A helical surface that mixes nonpolar and charged side chains poses a double problem: a binder must shield the nonpolar groups from water while compensating any polar groups it buries. The surface here belonged to tyrosine 3-monooxygenase/tryptophan 5-monooxygenase activation protein, beta polypeptide like, from Euteleostomi, and the binder was a 121-residue nanobody.

Target sequence, possibly a single domain: MSESSQKELVQKAKLAEQAERYDDMAEAMKAVTEEGEELTNEERNLLSVAYKNVVGARRSSWRVVSSIEQKADSSEGKQARVKEYREKIEKELKDICNDVLVSLVLGVSSYNKNMNKQLCFC

Starting nanobody: QVQLVESGGGMVQPGGSLRLSCAASGFEDYDHYDSWVRRAPGKGPEWVSVINDDGSITSYADSVEGRFTISRDNAKNTLYLQMNSLKPEDTALYYCARMDFSEDEPMAAYWGQGTQVTVSS

Modelled complex:
């Protein structure tokens, strides 16, 4: 296990952030958590920023499509298509949330075992 | 003060069932996801299941899919894990966790103190 490999992933995450490529940022920070080492405060912040943006984008899309679905009083094929699209966004949210929870659980659980804390921000 | 309190653990024979509860109090009304995580003796933490705030999105680890069901009762601010067909491998300390997504603050994770589940023949 190489310290330079972990530093390369963190650098990749920072570049992705500057480029506003949050899916890439989240992938890089997920890889950092999979190294198994305790996350630094900087790494926890990068992970949080990445997934907050990735989840936020899908939540925003979900709200828009859900609003369209609620206002549709037509019984034509458009109701089925709007529902299908909302369900696609929900599947993306499910997949992203699994990634987020695994990443935070792995990284935070290691830290919490040593600190015995139940709150994570100050 | 935010608080997550697990309950419902105990001893059960293989093939048995248990229902875990996690009572949440003191949380702001932000979008959030709740999960169950377990730690078996001599092993690291293992994610078990996740549910979003309105219950419309759920997911499970491969090792428990089909046997465990996560649910919530938002009127009681309570998260549940129904565990069926329990195996000795399910023996662990089970934690509930909450992640919330405030627009103005970093993403935060909160943990309960855990409830012990022991499956022994």
């Amino acid at each position: 296990m190489s310290e330079s490999s972990q530093k390369e992933l963190v650098q990749k995450a920072k570049l992705a952030e500057q480029a506003e490529r949050y899916d890439d940022m989240a992938e890089a920070m997920k890889a950092v958590t999979e190294e198994g080492e305790e996350l630094t405060n900087e790494e926890r912040n990068l992970l949080s920023v990445a997934y907050k943006n990735v989840v936020g984008a899908r939540r925003s899309s979900w709200r828009v499509v859900s609003s369209i679905e609620q206002k549709a009083d037509s019984s034509e094929g458009k109701q089925a298509r709007v529902k299908e699209y909302r369900e696609k966004i929900e599947k993306e949210l499910k997949d992203i949330c699994n990634d987020v929870l695994v990443s935070l659980v792995l990284g935070v659980s290691s830290y919490n075992k040593n600190m015995n804390k139940q709150l994570c921000f100050c | 003060q935010v608080q997550l309190v697990e309950s419902g653990g105990g001893m059960v024979q293989p093939g048995g069932s248990l229902r875990l509860s996690c009572a949440a109090s003191g949380f702001e009304d932000y979008d959030h996801y709740d999960s169950w995580v377990r730690r078996a003796p001599g092993k690291g933490p293992e994610w078990v299941s996740v549910i979003n705030d309105d219950g419309s999105i759920t997911s499970y680890a491969d090792s428990v899919e089909g046997r465990f069901t996560i649910s919530r009762d938002n009127a009681k601010n309570t998260l549940y894990l129904q565990m069926n067909s329990l195996k000795p491998e399910d023996t662990a300390l089970y934690y509930c966790a909450r992640m919330d997504f405030s627009e103005d603050e970093p993403m935060a994770a909160y943990w309960g103190q855990g409830t012990q589940v022991t499956v022994s023949s």

All structures and outcomes were computed, and none was tested by experiment. Residues are numbered sequentially along each chain, without an antibody numbering scheme. Each candidate carried mutations in the binder and was compared with the baseline, the best design up to that point.

## Candidate 1: Met99Phe

Following Met99Phe in CDR3, the target was predicted to be bound about as well as by the starting design. A flexible nonpolar side chain became an aromatic one, but neither design could be placed reliably on the target, leaving no contacts to compare. Met99 stayed.

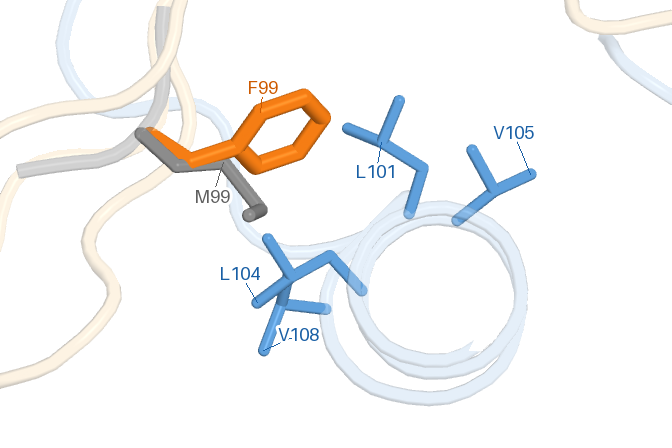
Met99Phe is shown near target Leu101, Leu104 and Val105, with the old binder laid onto the new pose (old side chain gray, new orange, target residues blue). The close-ups each come from a single predicted structure, whose polar contacts are dashed; the text counts only contacts that most of the models share.

## Candidate 2: Ser35Asp/Ser59Asp/Glu103Val

Ser35Asp/Ser59Asp/Glu103Val was computed to reduce affinity. It added carboxylates to CDR1 and CDR2 and removed one from CDR3. With the binding geometry uncertain both before and after, contacts could not explain the decline.

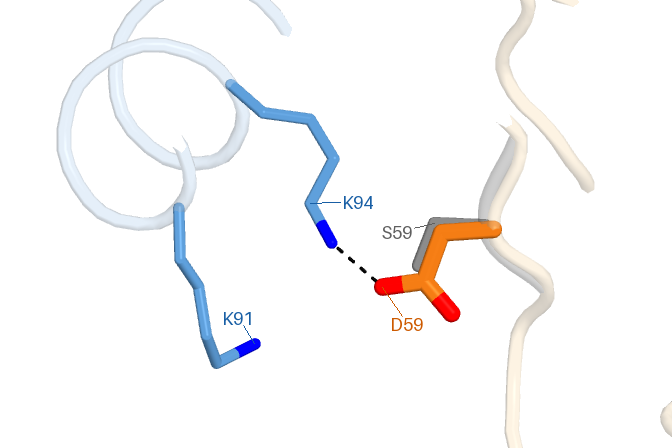
Ser59Asp is shown near target Lys91 and Lys94, with the old binder laid onto the new pose.

## Candidate 3: Ile57Asp/Glu105Asp/Met107Ile

Ile57Asp/Glu105Asp/Met107Ile was predicted to favor complex formation, and a credible binding geometry emerged. In CDR2, Asp57 formed a salt bridge with target Lys94, despite the nearby negative charge of target Glu90. In CDR3, Asp105 lay against target Phe121, and Ile107 against target Tyr51, Lys52 and Val55. Charge pairing and nonpolar packing may both have helped, but no mutation was isolated. All three entered the baseline.

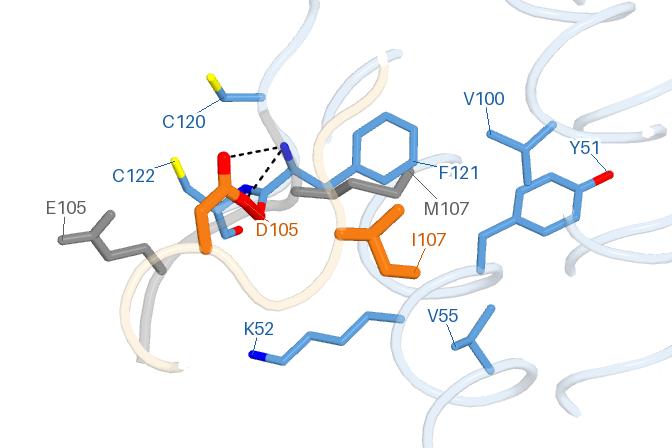
Met107Ile and Glu105Asp are shown with target Tyr51, Lys52, Val55 and Phe121.

## Candidate 4: Met99Gln

Met99Gln was a predicted loss for binding. Met99 had rested against target Cys97, Val100 and Leu101, whereas the glutamine variant had no dependable placement. The two side chains are similar in length, which suggested that the fault lay in burying an amide on a nonpolar patch.

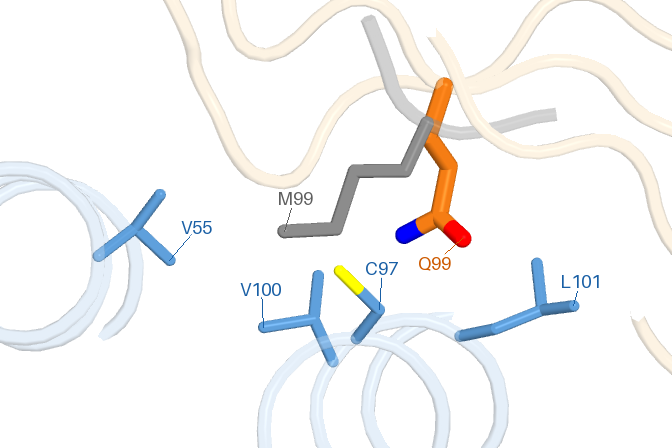
Met99Gln is shown with target Val55, Cys97, Val100 and Leu101.

## Candidate 5: Arg98Met

In the Arg98Met variant, modelled recognition of the target was poorer than in the baseline. Arg98, at the base of CDR3, had only grazed target Leu101, yet its replacement left the complex ill defined. So slight a contact did not explain the result; the arginine may have supported the loop's shape.

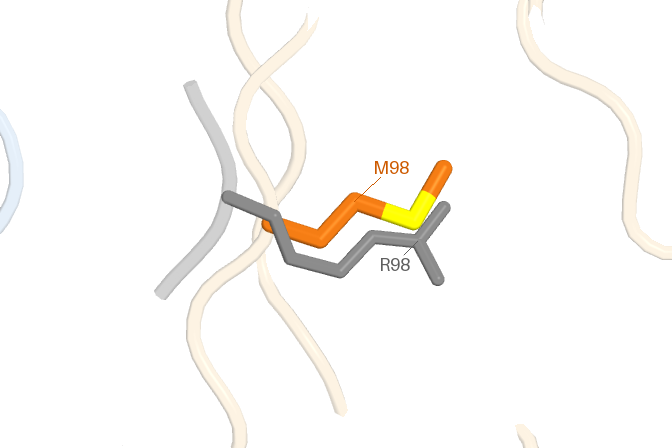
Arg98Met is shown with no target residue close enough to draw.

## Candidate 6: Ala108Asp

After Ala108Asp in CDR3, the target was expected to be bound about as well as before. Either side chain merely brushed target Cys120 and Phe121, so the new charge could probably remain in water. Elsewhere, binder Ile107 lost contact with target Tyr51, and binder Trp111 with target Val105. Ala108 was retained.

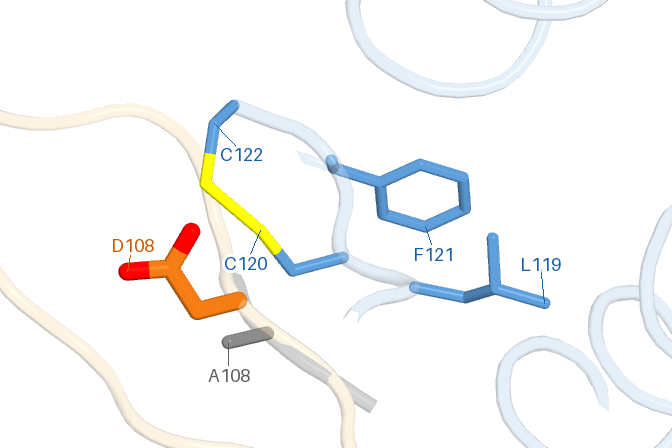
Ala108Asp is shown with target Leu119, Cys120, Phe121 and Cys122.

## Candidate 7: Ser35Thr

Ser35Thr in CDR1 lowered the computed affinity. Ser35 had made a hydrogen bond to target Asn98, while the variant could not be positioned with confidence. Threonine keeps the hydroxyl, so its extra methyl group may have crowded the site or turned that hydroxyl away.

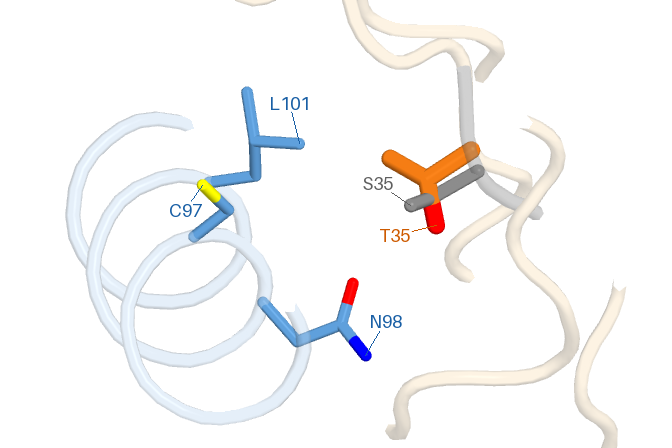
Ser35Thr is shown with target Cys97, Asn98 and Leu101.

## Candidate 8: Met99Leu

Met99Leu was predicted to leave complex formation essentially unaffected. Leucine covered target Cys97, Val100 and Leu101 as methionine had, and binder Phe101 gained contact with target Cys97. Set beside the glutamine result, this suggested that nonpolar character mattered more than exact shape. The baseline kept Met99.

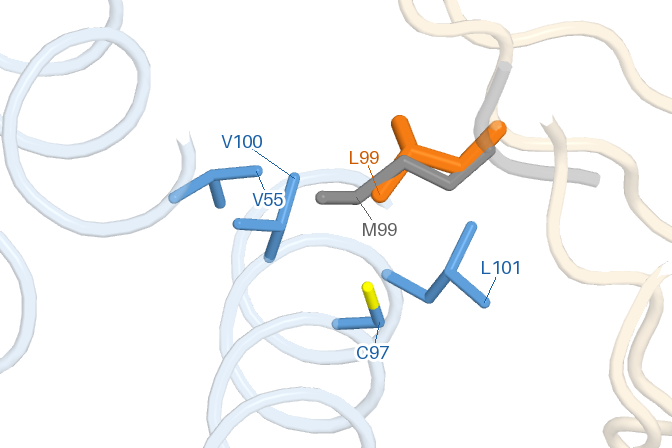
Met99Leu is shown with target Val55, Cys97, Val100 and Leu101.

## Candidate 9: Met99Asp/Phe101Leu/Ile107Thr

Met99Asp/Phe101Leu/Ile107Thr was a large predicted loss for binding. In CDR3, Met99 had covered the patch around target Val100, Phe101 had met target Val55 and Arg59, and Ile107 had met target Tyr51, Lys52 and Val55. No reliable geometry remained. Smaller or more polar side chains probably weakened this packing, although their separate effects were unknown.

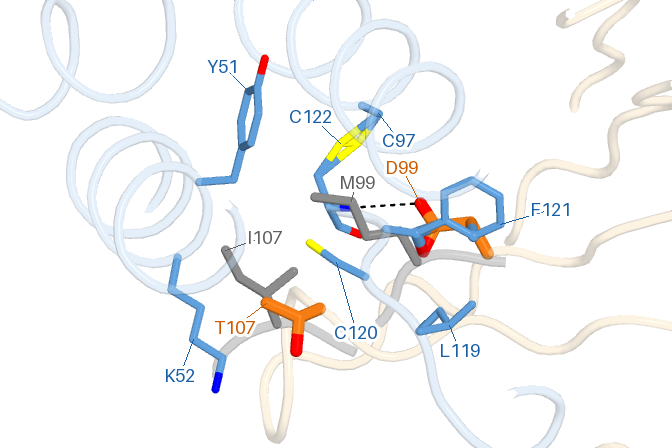
Ile107Thr and Met99Asp are shown with target Tyr51, Lys52, Cys97 and Phe121.

## Candidate 10: Ala97Phe

With Ala97Phe, predicted recognition fell below that of the baseline. Binder Ala97, at the start of CDR3, had set its methyl group against target Leu101. The variant's placement was uncertain, plausibly because a phenyl ring could not fit the same space.

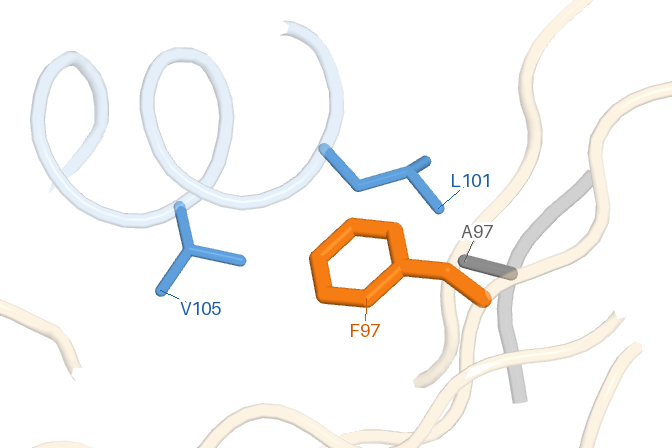
Ala97Phe is shown with target Leu101 and Val105.

## Candidate 11: Pro106Asn

Following Pro106Asn in CDR3, the target was predicted to be bound far better than by the baseline. Proline had simply leaned on target Lys52, whereas asparagine formed a hydrogen bond with it. Binder Asp105 also gained a salt bridge to target Arg63, and binder Ala109 reached target Leu104. Besides supplying a polar partner, the mutation may have let the loop settle by removing proline's ring constraint. Asn106 was carried forward.

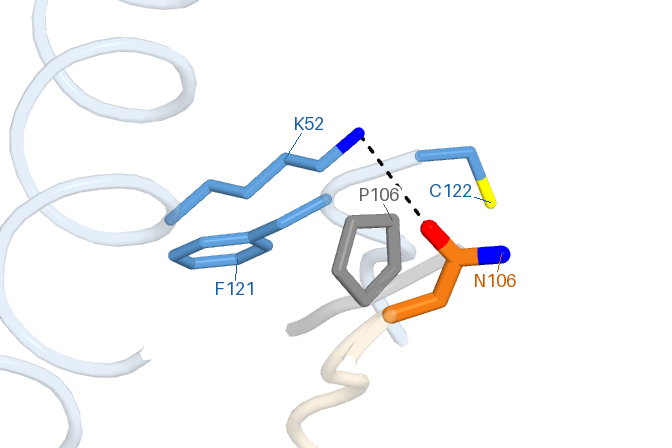
Pro106Asn is shown with target Lys52, Phe121 and Cys122.

## Candidate 12: Asp105Gly

Asp105Gly in CDR3 enhanced the computed affinity. Aspartate had formed salt bridges with target Arg59 and Arg63, while glycine scarcely reached target Lys52, and binder Tyr95 lost contact with target Val105. These losses did not explain the gain. Glycine may have allowed a backbone conformation worth more than the ion pairs. Gly105 joined the baseline.

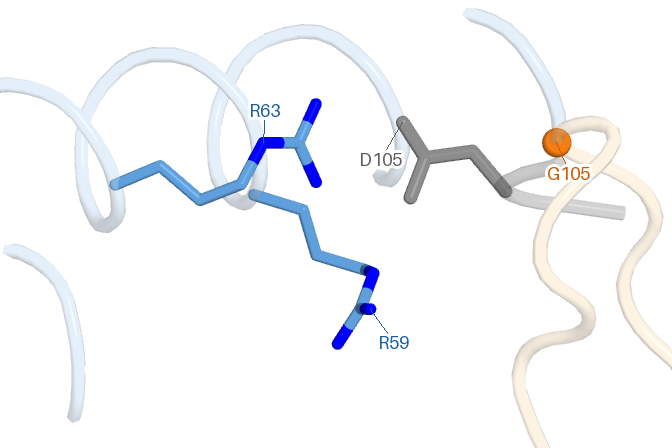
Asp105Gly is shown with target Arg59 and Arg63.

## Candidate 13: Tyr33Arg/Met99Thr/Tyr110Pro

Tyr33Arg/Met99Thr/Tyr110Pro was predicted to disfavor complex formation strongly, and gave no trustworthy geometry. Tyr33 in CDR1 had covered target Leu93, Lys94 and Cys97. In CDR3, Met99 had touched target Cys97 and Val100, and Tyr110 target Gln118. A positive charge beside the lysine, reduced nonpolar packing or a backbone distorted by proline could each have contributed.

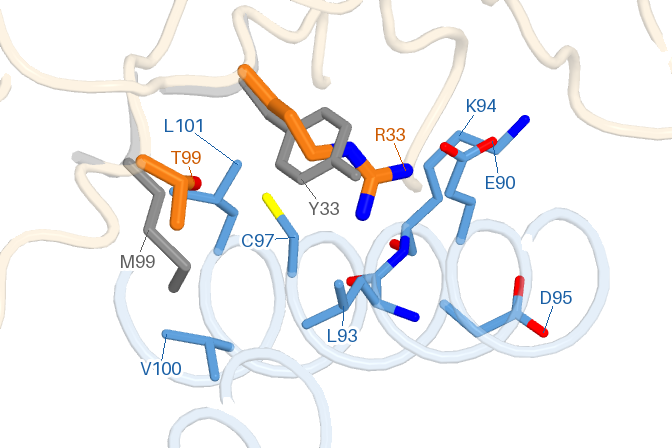
Tyr33Arg and Met99Thr are shown near target Leu93, Lys94, Cys97 and Val100, with the variant laid onto the earlier pose.

## Candidate 14: Val50Leu/Ser59His/Tyr110Gly

Val50Leu/Ser59His/Tyr110Gly was a heavy loss for modelled binding. In CDR2, Val50 had fitted against target Lys94 and Asn98, and Ser59 had hydrogen-bonded to that lysine. Larger residues may have crowded this region, while glycine removed the CDR3 ring that had met target Gln118. The variant lacked a settled placement, and the causes could not be separated.

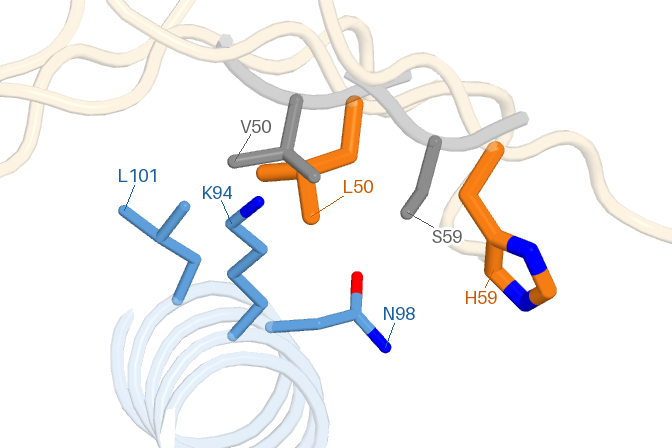
Val50Leu and Ser59His are shown with target Lys94, Asn98 and Leu101.

## Candidate 15: Asp57Glu/Asn106Ile/Ala108Gly

In the Asp57Glu/Asn106Ile/Ala108Gly variant, predicted recognition was far poorer than in the baseline. Glu57 lost the salt bridge to target Lys94 but stayed near the like-charged target Glu90. Ile106 traded the hydrogen bond to target Lys52 for packing against target Tyr51, Val55 and Phe121, while position 108 remained marginal.

Binder Ile107 lost target Val55 and Phe121, suggesting that its neighbor had displaced it, and binder Ser59 lost its hydrogen bond to target Lys94. New contacts with target Val105 and Arg63 evidently did not compensate. No single mutation could be blamed.

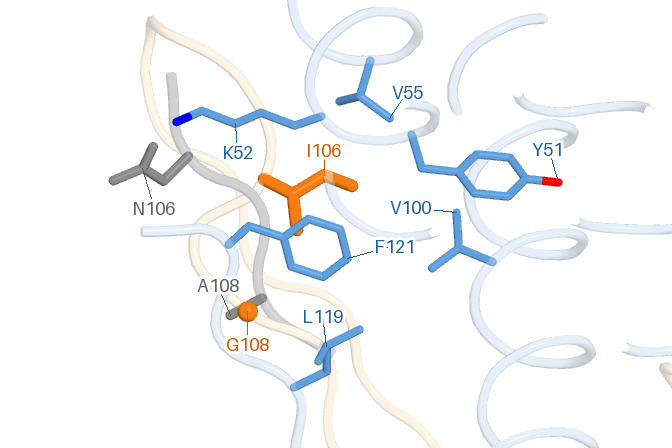
Asn106Ile and Ala108Gly are shown near target Tyr51, Lys52, Val55 and Phe121, with the old binder laid onto the new pose.

## Candidate 16: Asp31Pro/Gly105Glu/Ile107Leu

After Asp31Pro/Gly105Glu/Ile107Leu, the target was expected to be bound far more weakly. Asp31 in CDR1 had paired with target Arg59. In CDR3, Gly105 had made little contact, but Ile107 had nestled against target Tyr51, Val55 and Phe121, with a backbone hydrogen bond to the last. The variant's geometry was unresolved; the lost charge, a stiffer loop and altered branching were all possible causes.

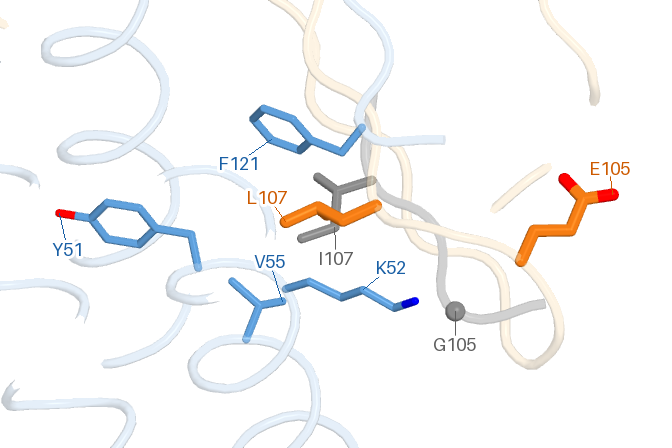
Ile107Leu and Gly105Glu are shown with target Tyr51, Lys52, Val55 and Phe121.

## Candidate 17: Phe101Pro

Phe101Pro was computed to disfavor complex formation severely. The phenyl ring had lain against target Val55 and Arg59, and the proline variant found no convincing placement. The mutation both removed that surface and constrained the CDR3 backbone, and either effect may have been responsible.

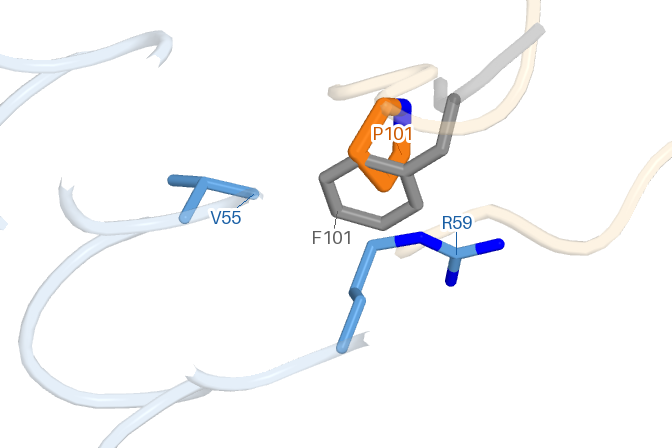
Phe101Pro is shown near target Val55 and Arg59, with the variant laid onto the earlier pose.

## The resulting design

The best design was candidate 12, which differed from the start by Ile57Asp/Glu105Gly/Pro106Asn/Met107Ile. It was predicted to bind far better than the starting nanobody, with moderate confidence in the modelled interface.

Final sequence: QVQLVESGGGMVQPGGSLRLSCAASGFEDYDHYDSWVRRAPGKGPEWVSVINDDGSDTSYADSVEGRFTISRDNAKNTLYLQMNSLKPEDTALYYCARMDFSEDGNIAAYWGQGTQVTVSS

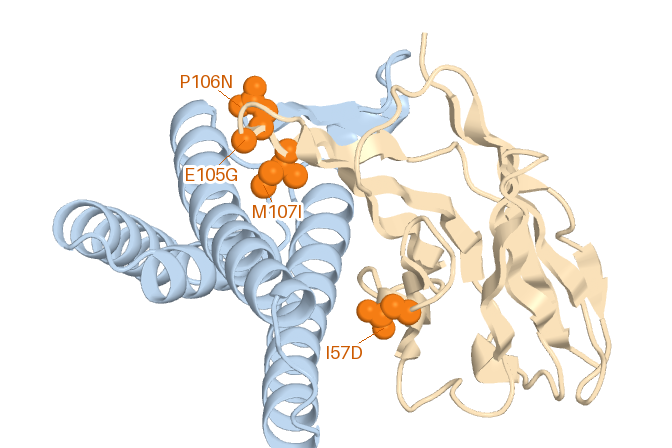
The final complex is shown with the target pale blue, the binder pale orange and the side chains that differ from the start as orange spheres.

On the target's helices, the predictions favored nonpolar packing from the binder: a small Ala97, methionine or leucine at 99, an aromatic Phe101 and, on evidence from combined mutations only, Tyr33, Val50 and Ile107. Around these they favored short polar side chains, with Ser35 facing target Asn98, Asp57 and Ser59 facing target Lys94, Asp31 facing target Arg59, and Asn106, beside a flexible Gly105, facing target Lys52.

In the final model, binder Ile107, Ala109 and Trp111 also paired through their backbones with target Phe121, Leu119 and Lys117, respectively. Framework residues Arg39, Pro45 and Trp47 met the target helix between Asn98 and Leu106, although they were never varied.

The predictions argued against a polar residue at binder position 99, added bulk at 35 or 97, proline at 101 or 106, and methionine in place of Arg98. They also cautioned against keeping a side chain for its salt bridges alone, since glycine was favored over a well-paired aspartate at 105.